Ribosome-binding factor A, a bacterial protein, posed a problem of mixed chemistry. The site combined an exposed strand edge, whose backbone offered hydrogen bonds, with helices in which leucines lay among charged side chains. A binder had to cover the nonpolar surface without leaving the neighbouring polar groups buried and unpaired.

The target sequence was: MRQRQERLSALIREEISEILLRRVKDPRISSFLVITEVKMSKDLRYAHIYVSVYGSEEEKKQTMQGLESAKGFIRSELGKDLRIRFVPEIFFELDDSLEKGDRILRKLKELGLEDEQDSE

The starting binder, a nanobody of 120 residues, was: QGQLVESGGGLVQPGGSLRLSCADAGSNFSRALLGWYRQAPGKERELVARIISGSDIYYADFVKGRFTISRDNAKSTLYLQMNSLKPEDTAMYYCAKIVPVGLNLAVIYWGQGTRVTVSA

In silico complex, binder last:
């Protein structure tokens, strides 16, 4: 039971990343975003997707509204990619726990900018 | 795909030392933000140390002077040398690899953890 939850959580984490990166176009989802964890319910009916968002409280609010608006599309795409009979309902949850003690999100954004400069 | 395996935990007396290792079978190790987090029973997961490069290192205030984080990119391995261990260091220790996957998106990969117990 626990092994099935963990395997499905890992698959969903990878597929949600791909869907968010390439298929979701909502302009409210423009802030830097980190997927920190995917937790499945024991009955495998619900997936809670934890995200950290770089930005002001208003930017975080806009991002979470965009994710909420896109969640039906995201669930549909997830079902197609995983080819599973019972696609879990998904919930996006804001996760601020990563930033305690350090400015990790700012550092990650700076790292991404450095990679872009190297690519030129 | 992040496949992180921690090792080196165990039972040790106060004042003792342990060296934690985290081997990464995945990709993007050399450009990732790497860190050690810990979680004691009933407490939130907290940052212990993180490293971006050999000189961009952060330690939590409780760690200063006792632990040393390092990385070996050739072996795709993250280390935590833990000296002068105290009972309050007792926790499950997790490695984290945080990988930018696009302009505005990153994903965290977590290891399964290694237990450190410091008992009088």

Structures and binding changes alike were computed, not measured in the lab. Numbering ran sequentially along each chain and followed no antibody scheme. Each step was made on, and compared with, the parent sequence, meaning the best design up to that point.

In the starting model, the binder's CDR3 ran alongside the target strand from L33 to T36. CDR1 and CDR2 met the helical stretch carrying target K107, L108 and D115, and framework R45 formed a salt bridge with target E37.

The first step was D56G+N104Y. Binder D56, in CDR2, had formed a salt bridge with target K107, while N104, in CDR3, had hydrogen bonded to the backbone of target S30 and L33. With these mutations engineered in, the target was predicted to find the binder a far looser partner. No reliable bound structure emerged. The lost charge pair or the bulky ring beside the strand could each have been responsible.

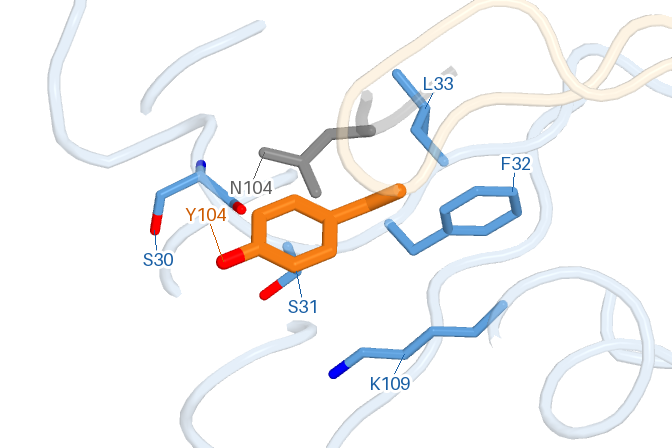
N104Y is shown with target S30 to L33 and K109, with the old side chain in gray, the new one in orange and target residues in blue. The close-ups each come from a single predicted structure, whose polar contacts are dashed; some don't hold up in repeat predictions, and the text doesn't count them.

D56Y+A106F changed the same partner of target K107, along with a CDR3 alanine that had rested on target F32 and V34 and paired its backbone with L33 and I35. Introduced into the binder, the two gave a predicted affinity that was severely compromised, and the binder's placement became uncertain. A phenyl ring may have been too large to let the backbones meet, although the salt bridge had been removed as well.

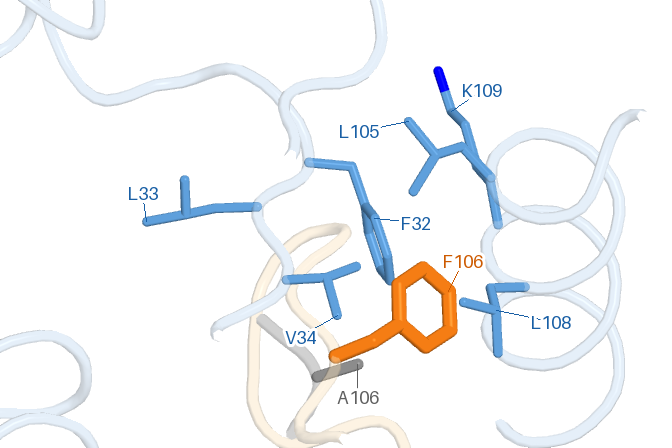
A106F is shown among target F32, L33, V34, L105, L108 and K109.

I108V+Y109R lay at the end of CDR3. Binder I108 had contacted target V34, T36 and L98 and made a backbone hydrogen bond with I35, whereas Y109 had only grazed target R13. For this pair, the model expected binding to fall steeply, and it settled on no dependable complex. Valine would have filled less space, and arginine might have been repelled by target R13, but the two effects could not be separated.

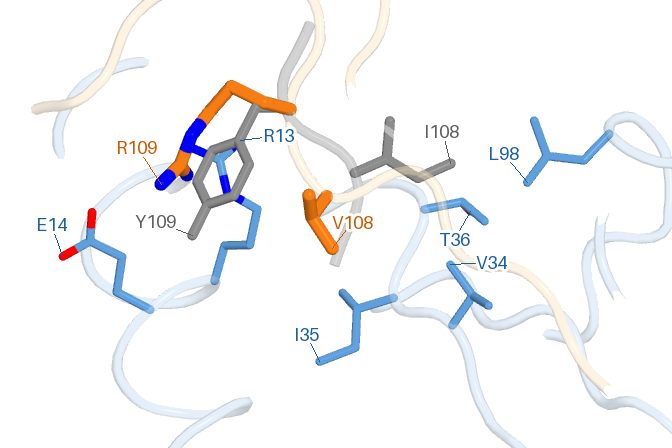
I108V+Y109R is shown with target R13, E14, V34, I35, T36 and L98.

L103V+I108Q shortened a CDR3 leucine that had lain against target E116 and put an amide in place of the isoleucine on target V34, T36 and L98. The computed verdict for binding was severe impairment. The new contacts could not be read with confidence. Burying a polar glutamine among largely nonpolar groups was a plausible cost, though the valine may have contributed.

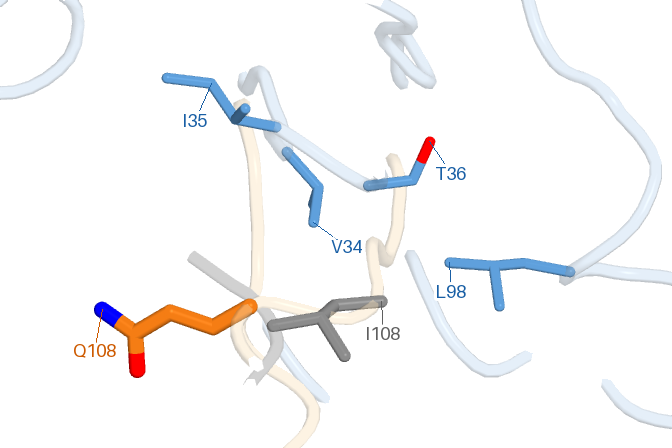
I108Q is shown beside target V34, I35, T36 and L98.

A106N+I108L altered both binder residues that had hydrogen bonded to the backbone of target I35 and leaned on V34. With these mutations, the predicted affinity of the binder for the target fell sharply, leaving no trustworthy arrangement of the chains. Asparagine added size and polarity, and leucine moved a branch point. Either might have disturbed the close fit that strand pairing requires.

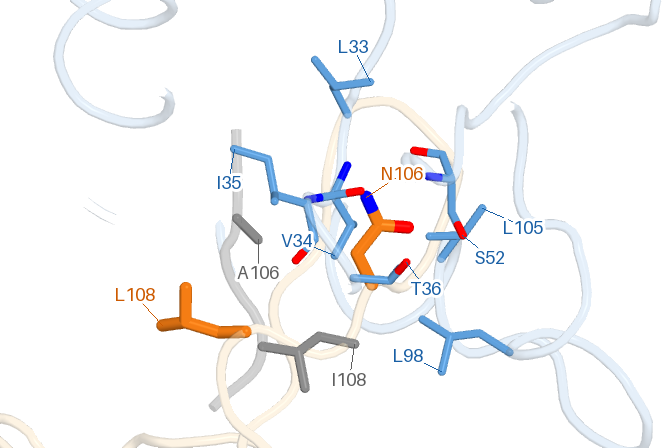
A106N+I108L is shown with target L33 to T36, S52, L98 and L105.

I52L+L103S involved a CDR2 isoleucine that had touched target K107 and the CDR3 leucine next to target E116. Modelled binding of the target improved after this step, and the variant became the parent sequence. Binder L52 kept the contact with target K107 and also reached L111, while S103 sat lightly against target F32, G112 and L113. The gain may have come from wider nonpolar contact on the helix, from a small polar residue near the glutamate, or from both.

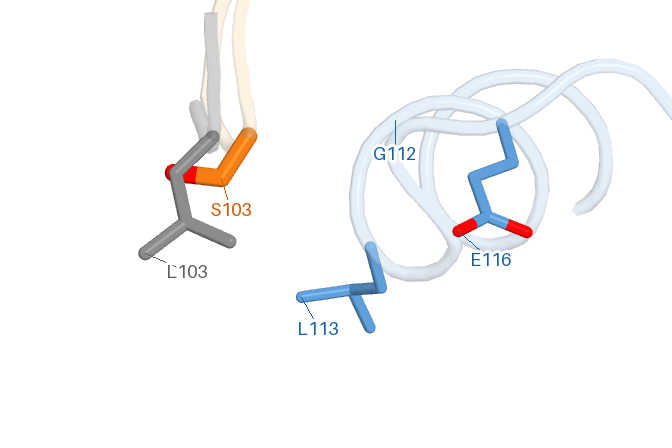
L103S is shown near target G112, L113 and E116.

G102S gave a side chain to a CDR3 glycine that had brushed target L21, F32 and G112. The target was predicted to find this binder an essentially unchanged partner, so the mutation was not kept. Serine made the same faint contacts and another with target E116. The position apparently had room for a small side chain but offered it little to hold.

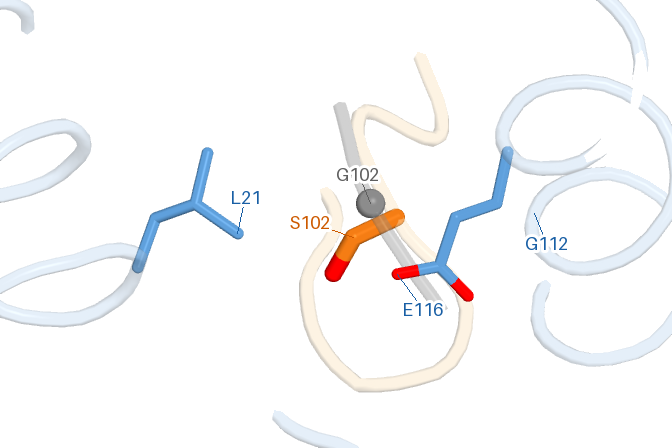
G102S is shown with target L21, G112 and E116.

A32S+V101L+G102S combined that serine with two other mutations. Binder A32, in CDR1, had made no consistent contact, and V101, in CDR3, had only just reached target L21. Together they gave an improved predicted affinity, and all three entered the parent sequence. Binder L101 now sat firmly on target L21, and binder L105 added a contact with target L20. Binder S32 stayed clear of the interface and S102 remained marginal. The longer leucine probably extended a hydrophobic patch, but it was never tested alone.

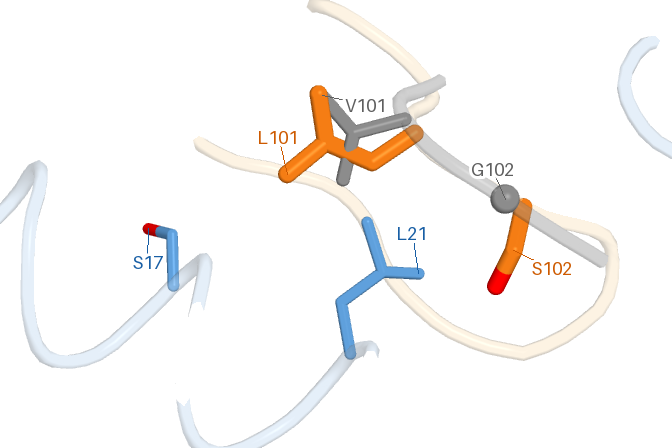
V101L+G102S is shown beside target S17 and L21.

L52V+I98A+S103G trimmed three side chains. In the current parent sequence, L52 had rested on target L111 and I98 on target L108, while S103 had touched target L113 and hydrogen bonded to E116. The model expected binding to fall a long way and could not place the binder reliably. All three residues had faced the same helical stretch, so the loss suggested that this region needed to stay covered, without showing which mutation mattered most.

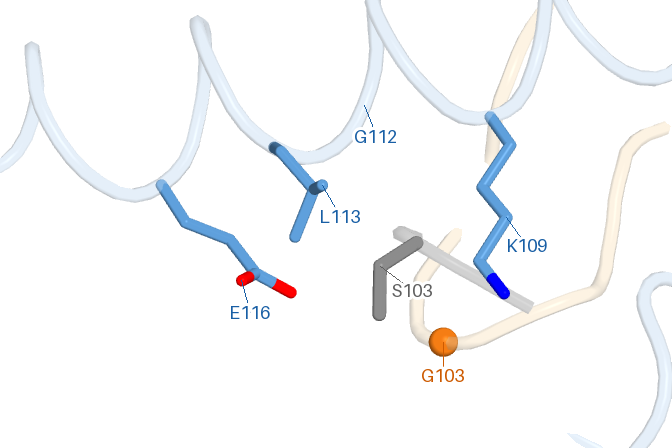
S103G is shown with target K109, G112, L113 and E116.

N104S+A106I returned to the strand. Binder N104 had paired its backbone with target L33, and A106 had done so with target L33 and I35 while its methyl group met F32 and V34. The predicted verdict was a large impairment, with no credible complex to inspect. Both new residues could in principle have made the same backbone bonds, so crowding by isoleucine was a reasonable explanation. A cost from the serine was not excluded.

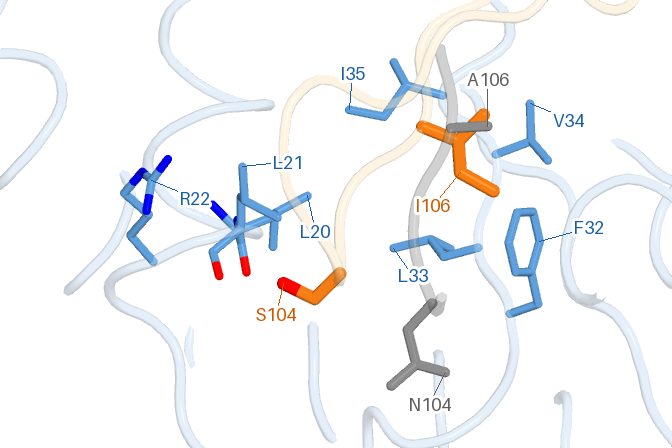
N104S+A106I is shown with target L20 to R22 and F32 to I35.

S102W+L105S+A106Y redistributed bulk along CDR3. Binder S102 had skimmed target L21, F32 and G112, binder L105 had nestled among target S17, L20, L21, L33 and I35, and binder A106 had lain against the strand. With these mutations, the computed affinity fell drastically, and the binding geometry was left unresolved. The step probably emptied a hydrophobic pocket while forcing large rings into places shaped around small residues.

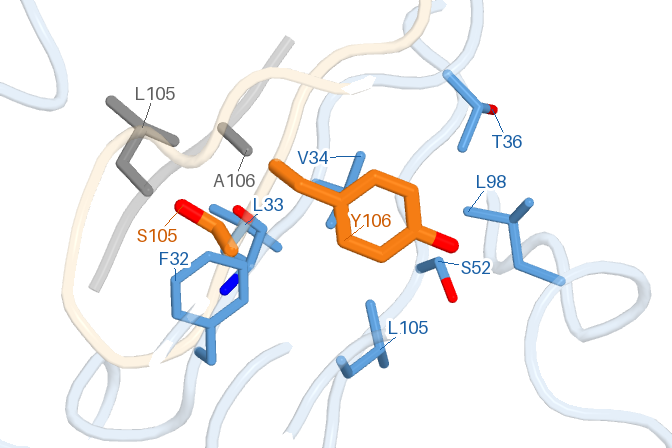
L105S+A106Y is shown with target F32, L33, V34, T36, S52, L98 and L105.

R50L+I98L+Y109L placed leucine at three positions. Binder R50, in CDR2, had formed a salt bridge with target D102 and touched I104. Binder I98 had contacted target L108, and Y109 had lain on target R13 and E14, hydrogen bonding to the latter. Predicted binding deteriorated greatly, and no well-defined complex remained. Leucine could supply neither polar interaction, and its shape may have fitted poorly at position 98, but the blame could not be divided.

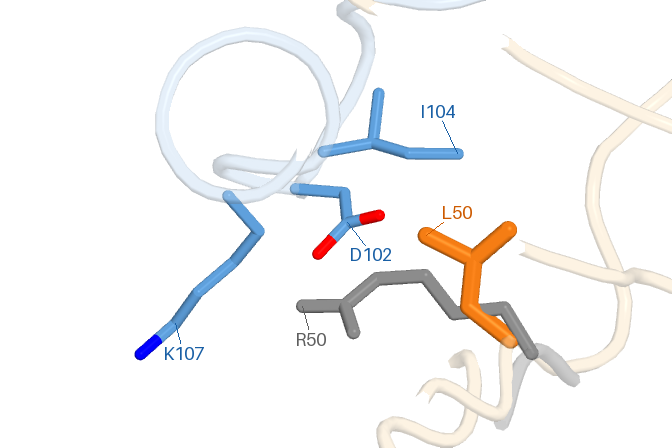
R50L is shown near target D102, I104 and K107.

V107F enlarged a CDR3 valine that had contacted target R13 and I35. With phenylalanine engineered in, the target was expected to find the binder a much looser partner. The ring touched the same residues, and the backbone of binder I108 gained a hydrogen bond to target R13. However, binder Y109 lost its hydrogen bond to target E14, and binder Y58 lost contact with target D102. The ring may have been accommodated at its neighbours' expense, although these changes hardly explained so large a drop.

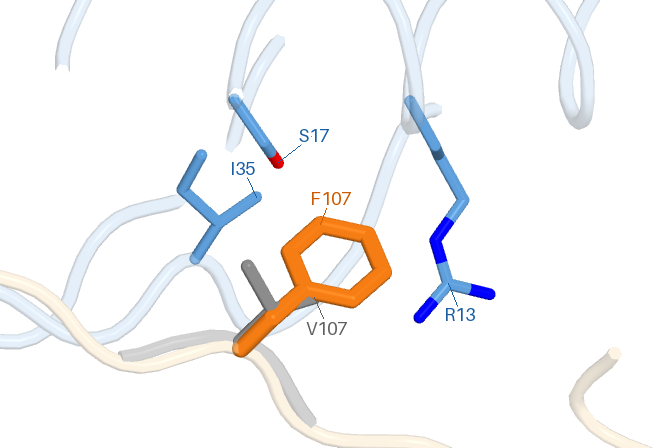
V107F is shown with target R13, S17 and I35.

I108L, this time alone, exchanged the isoleucine on target V34, T36 and L98 for its isomer. Introduced into the binder, it gave a badly compromised predicted affinity. The binder shifted on the target, so that the new leucine only grazed target S31, its backbone bond to I35 was gone, and binder V107 also left target I35. Since size and hydrophobicity were conserved, the position of the branch was the likely cause. This mutation could therefore have accounted for the earlier A106N+I108L result by itself.

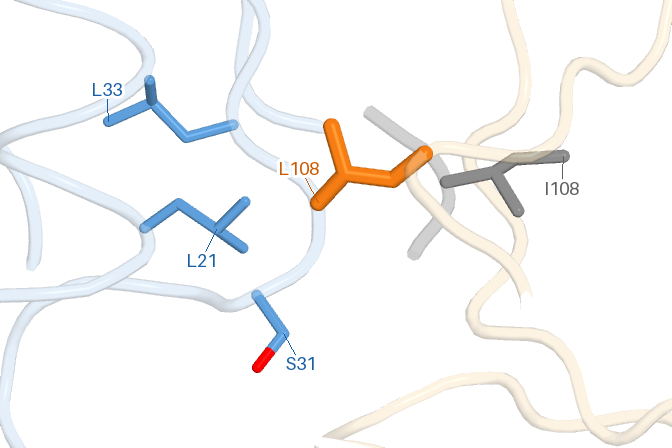
I108L is shown with target L21, S31 and L33.

L105E put a carboxylate in place of the binder leucine surrounded by target S17, L20, L21, L33 and I35. For this mutation, the model expected binding to fall heavily, and it found no convincing way to dock the binder. The likely reason was that glutamate would have had to shed its water in a mostly nonpolar pocket with no positive charge to meet it.

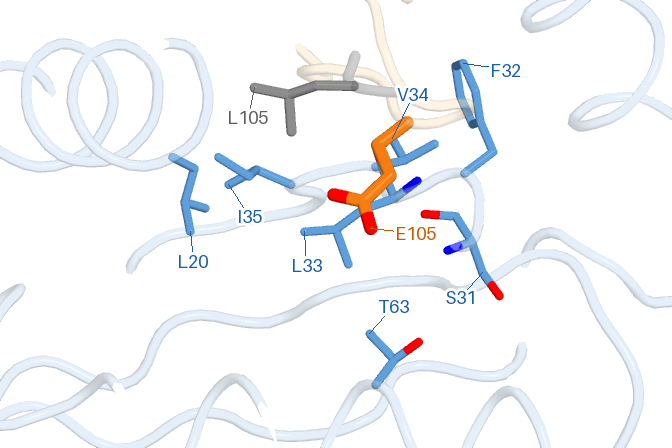
L105E is shown with target L20, S31 to I35 and T63.

S103I replaced the binder serine that had touched target L113 and hydrogen bonded to E116. The computed verdict was impairment, plain but milder than in the preceding step. Isoleucine lay against target G112, L113 and E116, yet had no hydroxyl to offer the glutamate. This agreed with the earlier step that removed leucine here, and suggested that a small polar group suited the position better than added nonpolar contact.

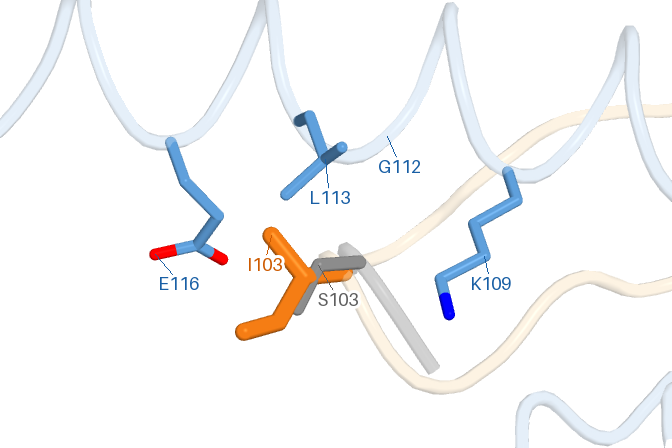
S103I is shown beside target K109, G112, L113 and E116.

R31K+R50I changed two binder arginines. R31, in CDR1, had formed a salt bridge with target D115, and R50 had formed one with target D102 while touching I104. With both mutations, the predicted affinity stayed about where it was, and the parent sequence was retained. K31 made no lasting contact and I50 kept only target I104. Binder Y58 lost its hold on target G101 and D102, while binder L33 gained target L111 and binder L52 regained target K107. Either the salt bridges were worth little or the new contacts offset them.

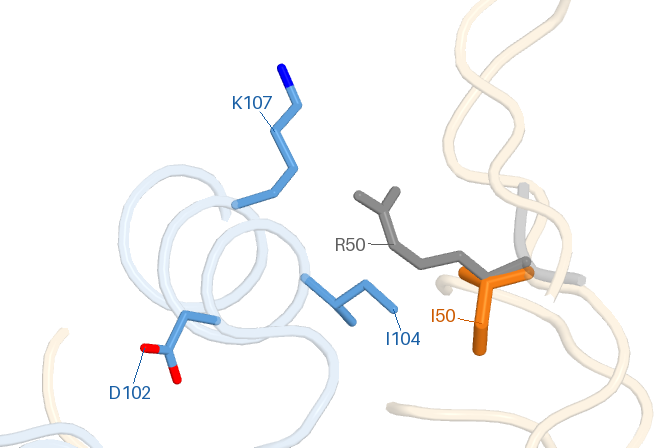
R50I is shown with target D102, I104 and K107.

I108M put an unbranched side chain in place of the binder isoleucine on target V34, T36 and L98. Predicted binding of the target improved, and the mutation was carried forward. Methionine kept the backbone bond to target I35 and the contacts with T36 and L98, though not V34. Elsewhere, binder R50 traded its salt bridge with target D102 for a hydrogen bond to the backbone of K100, and binder L52 settled on target I104 and K107. Binder E44 lost a salt bridge with target K100, and Y58 a hydrogen bond to target G101. Methionine's flexibility may have allowed a fit that leucine's forked end did not, but this mixed exchange of contacts gave no clear explanation.

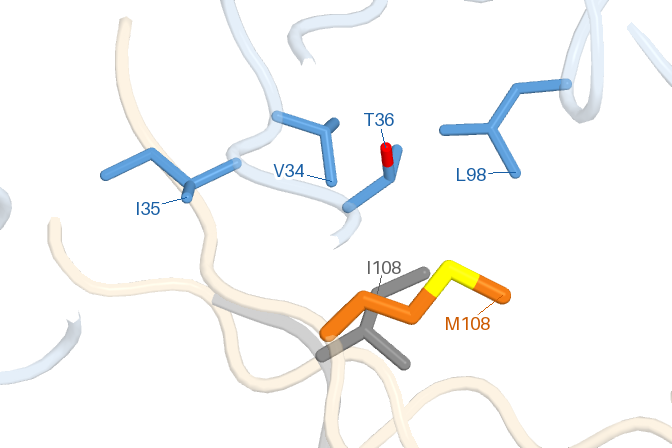
I108M is shown with target V34, I35, T36 and L98.

The best design carried A32S+I52L+V101L+G102S+L103S+I108M. Its interface was modelled with confidence, and it was predicted to bind far better than the starting nanobody.

Its sequence was: QGQLVESGGGLVQPGGSLRLSCADAGSNFSRSLLGWYRQAPGKERELVARILSGSDIYYADFVKGRFTISRDNAKSTLYLQMNSLKPEDTAMYYCAKIVPLSSNLAVMYWGQGTRVTVSA

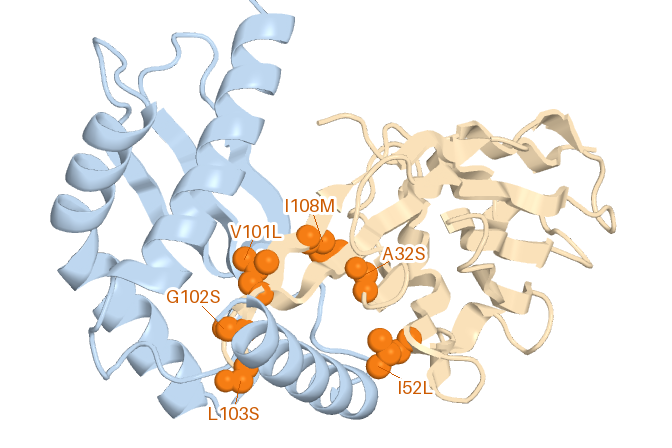
The whole final complex is shown with the target in pale blue, the binder in pale orange and the side chains that differ from the start as orange spheres.

The predictions favored a binder whose CDR3 paired with the backbone of target L33 and I35 through positions 104, 106 and 108. Along that stretch, they favored leucine at binder 105 for the pocket beside target L20 and L21, compact valine at 107, and methionine ahead of isoleucine at 108. Alanine remained the safest choice at 106, although larger residues were only tried alongside other mutations.

Around that core, the favored designs had leucine at binder 101 against target L21, a small polar serine at 103, and L52 and I98 covering the target helix from I104 to L108. The salt bridges of binder R31 and R50 appeared replaceable, while that of D56 was never tested alone. The clearest things to avoid were a negative charge at binder 105, an aromatic ring at 107, leucine at 108 and, less severely, a bulky nonpolar side chain at 103.